Q: The target is a formyl transferase C-terminal domain-containing protein from Aspergillus.

Target sequence: MSSFRGPAPLHHTLLAGRTKTGVTLQTLHVKHFDHGVILQQTPAPGFEIPNPDTCTVPELLNIVAPKGAEILLDGIRKGLFVPPIEDAGWRASQGDEPLIHAAKIKPEDRHIDWVNWTWKDINRRNRVLGPLWSKTLAVSDPTSGNPLFQQRRVILSEMEEVDTLKGCEAFSLIPGLPFVDSAHPIDRQQGKGLYVFTRDGKLIQIHQMKVEGEQNADGVRAALKARMLSDRTFHSGAADFTPFHNPLQ

Starting binder: MIKIPEDQFPGFSDEFKISLAEKASEEFKPFVDDPDELVFSKETDDDGQSFIIFRYKGEPLLKFYFG

Co-folded model of the target and the binder:
């Protein structure tokens, strides 16, 4: 059972889908401040994270902080920091110490990978890290006499798994392709949904989208305003926009 | 009383920080000669991980990690 160490252990605990976590009290090593001896620790396997599929980082901190205080105060009361010091960690008693680095959260961690991430992965990352993003082709200035298609970052927010739509089954073969309900002309899609399939076949409605350089808007309005139009949309009135691009490589 | 440097623990409520400092000060009394020399602060290790540390007259006594 691995523990996380580094700048963002609570974020990584939730990102890994862990259902349990704990608290560790250590001495500070005289010569190496990051090599303390474990004085006291939450008993293995740790304590439960309530509702681990919905828990946020602030909520987890509110649970962990009181439990940490209990362990800290008990360790002080017992004088566990006074020599001779005994190592009491369950990790040490297991004889194997698989520590995982909990690296600082970077912008790339919020870049949606439509090829490798299931809806569960996307939803978890959105909950833990905040709004996720993709790239797509969009027109930079639709009022320009010479509009250019440029790669733009789009921030996707308020994503919701929804039930099936009639006639959209073929889009399930192309994860990350945004589309609208083909029962309505694309120019009459105001207030209608913007949809995308995940790699595991879940249908997701994107309620809000912010295209770089534009104001946040409902997904369809944002896509139309930025002119995220595919060749198919131009020539045949197809219901799809330009695809969301995945992280390379 | 254990001193809490200003603005070091933004994720904790002021009530929680004050309560913890008061209780820890009481529990440290049998082990230190001058409780007013105890400092409760947030520091960062070489790997960038934040931790809570208690120092007495500059010397570290305990550090505390979440996770």

A: Every structure and outcome here is computed, and none has been tested by experiment.

Q: What does F28→W do in the binder's helix?

A: Computed binding stays about level, so the starting design remains the incumbent. Tryptophan rests against target I76 and F81 just as phenylalanine does, finding no new partner, while binder L61 loses touch with F81.

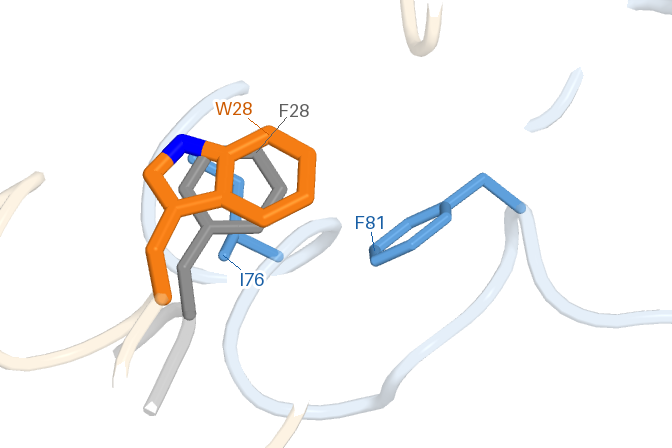
F28→W beside target I76 and F81, with the old side chain gray, the new one orange and target residues blue. The close-ups each come from a single predicted structure, whose polar contacts are dashed; some don't hold up in repeat predictions, and the text doesn't count them.

Q: And F64→L, in the third strand?

A: The modelled interaction gets stronger, making this the incumbent. Phenylalanine touches target V23, T24, L25, G68 and L72. Leucine keeps only L25 and G68, while binder F66 picks up V23. A smaller hydrophobic side chain may fit more comfortably despite touching less.

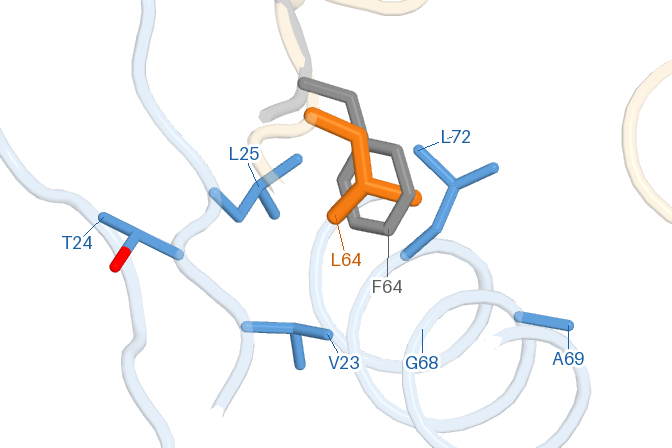
F64→L among target V23, L25, G68 and L72.

Q: How does F40→M/F66→L fare?

A: Computed binding goes up, and both edits carry forward. In the binder's terminal loop, L66 keeps the ring's contacts with target V23 and V64 and adds A65, while binder L64 reaches target L72. Position 40, in the first strand, has no lasting target contact either way. That suggests L66 matters more, though neither edit is tested alone.

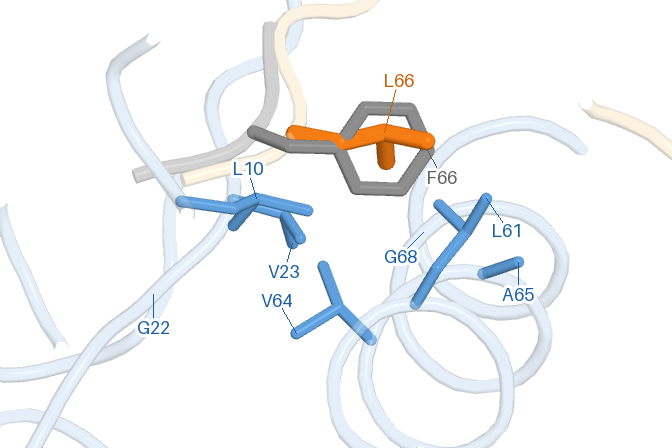
F66→L near target V23, V64 and A65.

Q: What about D47→T/L62→S/Y65→T?

A: The modelled interaction gets much weaker, and the incumbent stays. Binder loop residue 47 gives up its salt bridge to target R5. In the third strand, serine loses leucine's packing against target L25, I76 and F81, and T65 keeps its backbone hydrogen bond to target T24 but leaves Q26. A small polar group facing that hydrophobic patch is a plausible cause, though the edits are not separated.

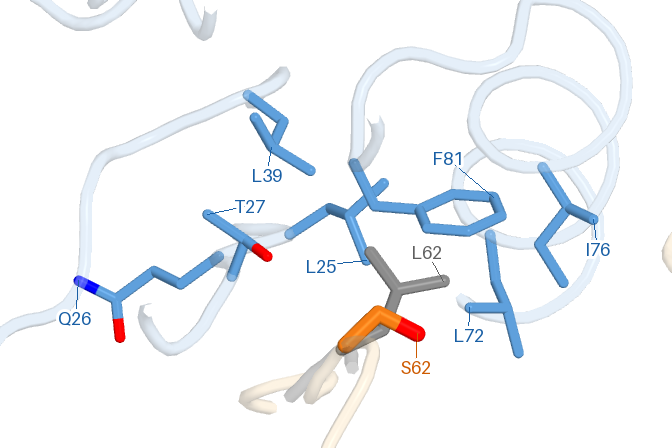
L62→S facing target L25, L72, I76 and F81.

Q: What comes of D47→I/G48→Q/P60→A?

A: Computed binding hardly moves, so nothing is kept. Binder residue 48 still only grazes target G6 and P7, and A60 meets target L28 as proline does. Isoleucine removes the salt bridge from position 47 to target R5, which suggests that bridge is dispensable.

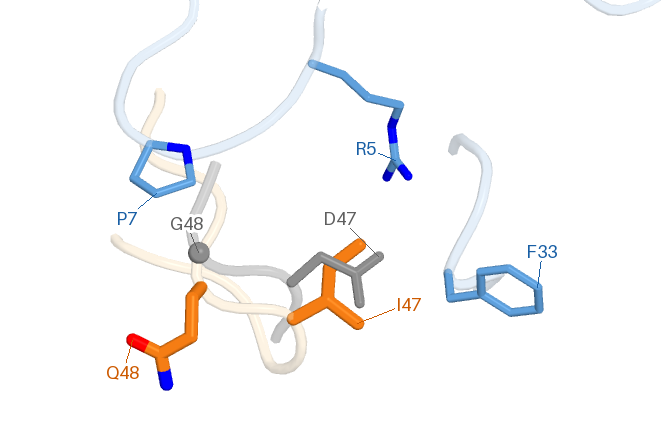
D47→I/G48→Q near target R5, P7 and F33.

Q: And F28→P/D47→R?

A: Computed binding goes down sharply, and the candidate is dropped. It has no reliable predicted placement, so its contacts cannot be read. Proline could disrupt the binder's helix where F28 meets target I76 and F81, and arginine could repel target R5, which aspartate attracts. Either or both may be responsible.

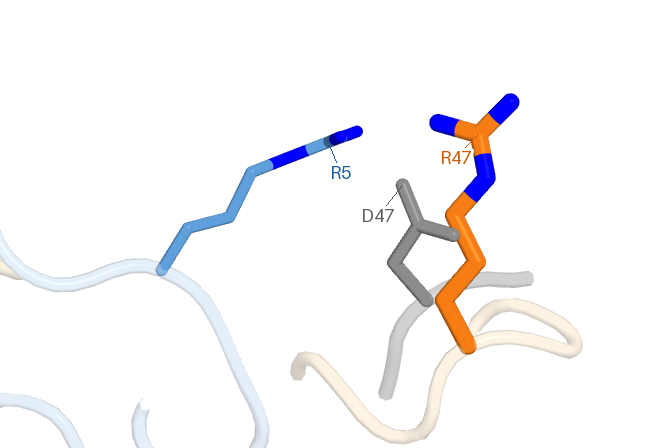
D47→R beside target R5, with the candidate laid onto the incumbent's pose.

Q: What does S50→P do in the second strand?

A: It makes the modelled interaction stronger, and the candidate becomes the incumbent. Serine only skims target G6 and P7, whereas proline sits against P7. Target L72 also trades its contact with binder L64 for one with L62. The nonpolar ring probably suits the target's proline better than a hydroxyl does.

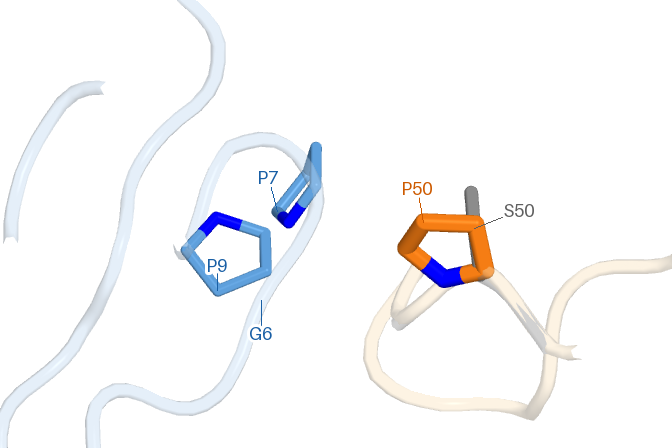
S50→P alongside target G6, P7 and P9.

Q: How about E27→L, in the helix?

A: Computed binding is essentially unchanged, and E27 stays. Leucine forfeits the salt bridge to target R77 but still lies against I76 and R77 and adds L73. The extra hydrophobic contact may offset the lost charge pair.

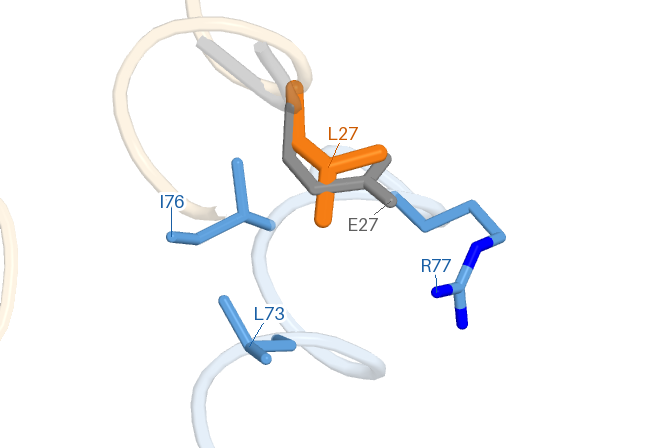
E27→L next to target L73, I76 and R77.

Q: What happens with G48→R/Q49→D/L61→N?

A: The modelled interaction gets weaker, so the incumbent holds. In the second strand, binder Q49 lies against target R5 and G6 and hydrogen-bonds to the G6 backbone, while aspartate merely brushes P7. Binder D45 and D47 lose their salt bridges to R5. Binder N61 keeps its backbone hydrogen bond to target T27 but loses F81. The cost cannot be assigned to one edit.

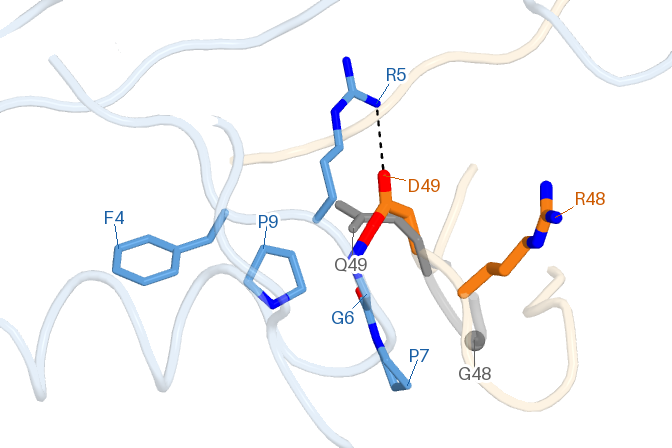
G48→R/Q49→D by target R5, G6 and P7.

Q: And F31→Y/K63→L?

A: There is no real change in computed binding, and neither edit is kept. On the helix, tyrosine retains target G79, F81 and V82 and adds hydrogen bonds to the R77 and G79 backbones. Binder L63 preserves the backbone pairing with target Q26 and adds packing against Q26, T27 and L28. More contacts need not mean a better prediction.

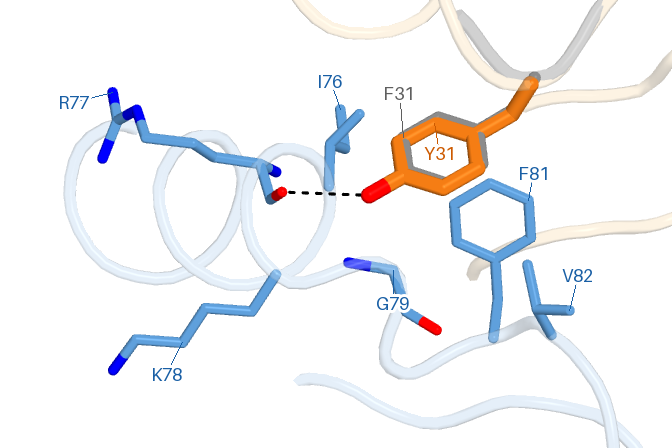
F31→Y near target R77, G79, F81 and V82.

Q: Where does G11→A/G48→V/L64→S land?

A: Computed binding goes down steeply, leaving the incumbent in place. Binder S64 hydrogen-bonds to the target's G68 backbone and touches L72, but loses L25. Binder A11 meets target N62, V48 stays peripheral, and binder F12, F16 and L20 lose target L61, A65 and L72, respectively. Serine may be too small and polar for this hydrophobic site, though the accompanying edits could contribute.

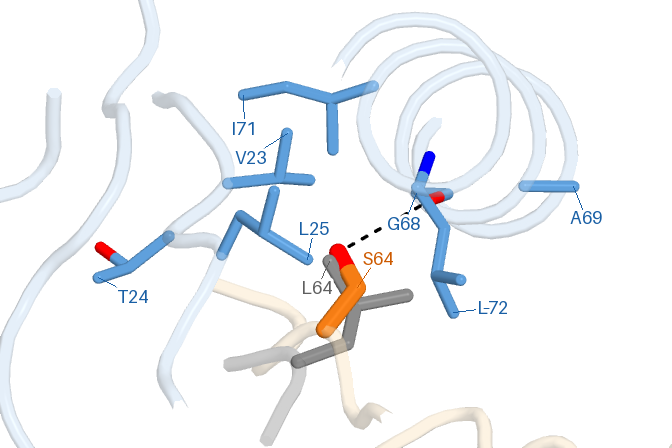
L64→S among target L25, G68 and L72.

Q: What about Q49→R/K63→Q?

A: The modelled interaction is about as strong as before, so the incumbent stays. Arginine still touches target G6 but loses the hydrogen bond there and the packing against R5, and binder D45 loses its salt bridge. Binder Q63 adds packing against target Q26 and L28. The edits may each be tolerated, or they may cancel.

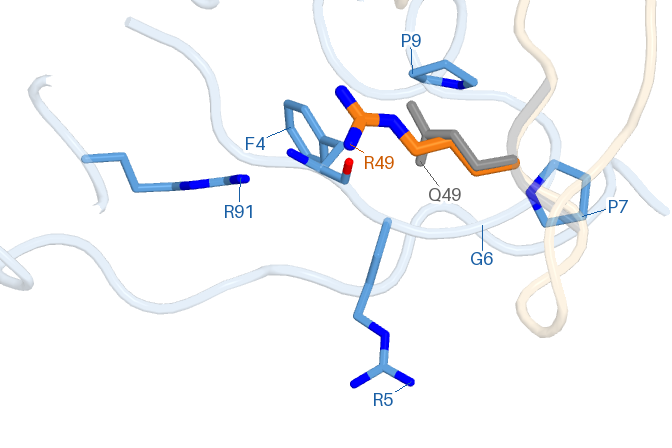
Q49→R near target R5, G6 and P9.

Q: What does E27→R do?

A: The modelled interaction becomes far weaker, and the edit is discarded. Where glutamate pairs with target R77 and touches I76, arginine lies by F81, V82 and P83, hydrogen-bonding to the F81 backbone. Since leucine is tolerated here, the missing salt bridge is an unlikely sole cause. Repulsion from R77 fits better.

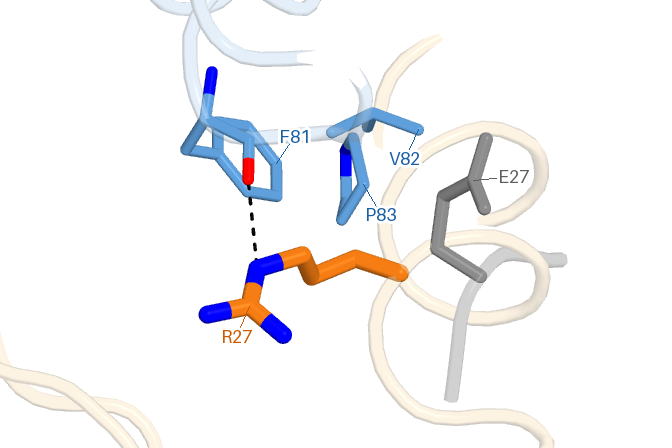
E27→R by target F81, V82 and P83, with the old binder laid onto the new pose.

Q: And P60→L, in the third strand?

A: Computed binding holds steady, and proline remains. Leucine keeps target L28 and adds T27. With alanine also tolerated in an earlier combination, this position seems undemanding.

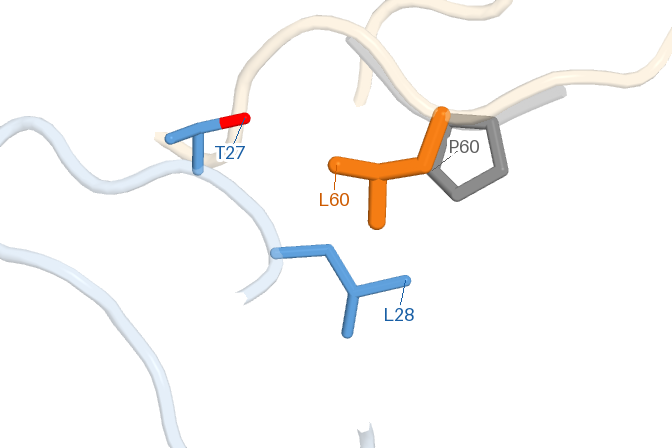
P60→L beside target T27 and L28.

Q: How does G48→D/I53→A/F54→V fare?

A: These second-strand edits leave computed binding about the same and are not kept. Binder D48 settles against target P7, and A53 grazes target L28. Valine scarcely reaches target L72, which phenylalanine contacts, and binder L20 and L62 lose it too. Meanwhile binder F16 gains target P66 and A69, so gains and losses may balance.

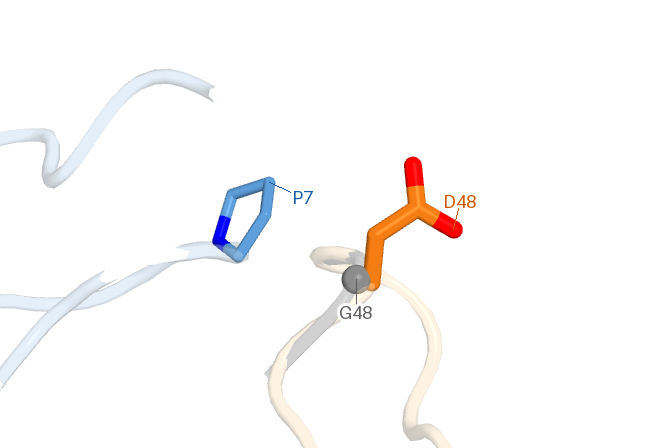
G48→D next to target P7.

Q: What about Q49→Y?

A: Computed binding goes down, so glutamine stays. Tyrosine touches target R5 and P9 but gives up G6 and its hydrogen bond, while binder F12 and L62 lose target A65 and L72, respectively. The arginine candidate also lacks that bond yet holds level, so a flexible side chain that stays against G6 may be what matters.

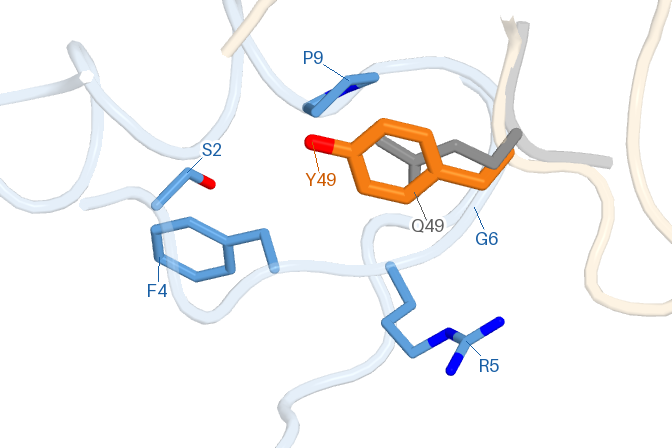
Q49→Y near target R5, G6 and P9.

Q: And F28→M/F54→I/G67→N?

A: The modelled interaction gets stronger, and this candidate becomes the incumbent. M28 keeps the helix against target I76 and F81, and I54 keeps target L72, both without aromatic rings. The binder's terminal N67 retains its backbone pairing with target G22 and adds a side chain against P9. Binder L64 trades target L25 for L72. Easier packing and the P9 contact could both help, but no edit is isolated.

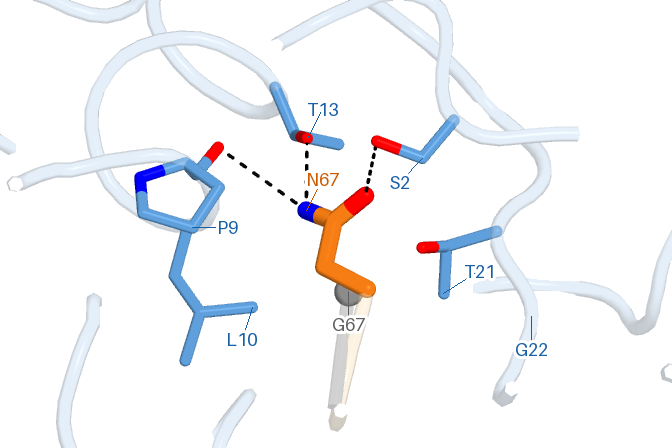
G67→N near target P9, T21 and G22.

Q: Which design ranks highest overall?

A: The one carrying F28→M/F40→M/S50→P/F54→I/F64→L/F66→L/G67→N. Its computed binding is far above the start's, and its interface is confidently predicted.

Its sequence: MIKIPEDQFPGFSDEFKISLAEKASEEMKPFVDDPDELVMSKETDDDGQPFIIIRYKGEPLLKLYLN

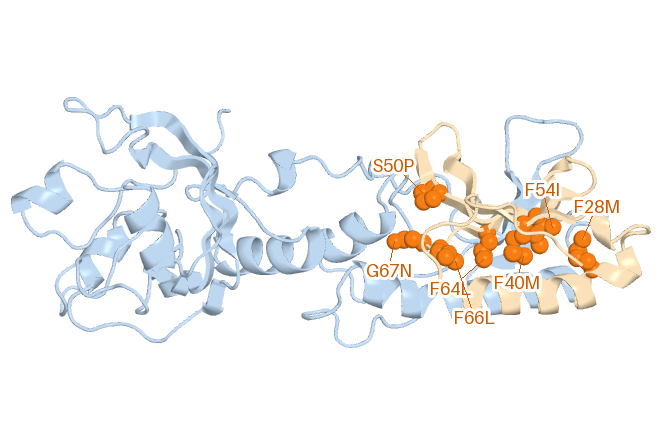
The whole final complex, with the target pale blue, the binder pale orange and side chains that differ from the start as orange spheres.

Q: What does this target want from a binder?

A: The predictions favor backbone pairing from binder positions 63, 65 and 67 to target Q26, T24 and G22, flanked by hydrophobic side chains. Binder F12, F16, L20, M28 and F31 cover the target from L61 to V82, while I54, L62, L64 and L66 fill in along its helix and strand. Leucine is preferred to phenylalanine at 64, and nonaromatic hydrophobic residues at 28, 54 and 66 appear in improved combinations. At the target's R5 to P7 loop, the predictions favor proline at binder position 50 and a flexible residue such as glutamine at 49.

They argue against arginine at 27 and tyrosine at 49 and, less certainly because the edits come in groups, serine at 62 or 64, aspartate at 49, proline at 28 and arginine at 47. Extra contacts at 31, 60 and 63 bring no evident predicted gain.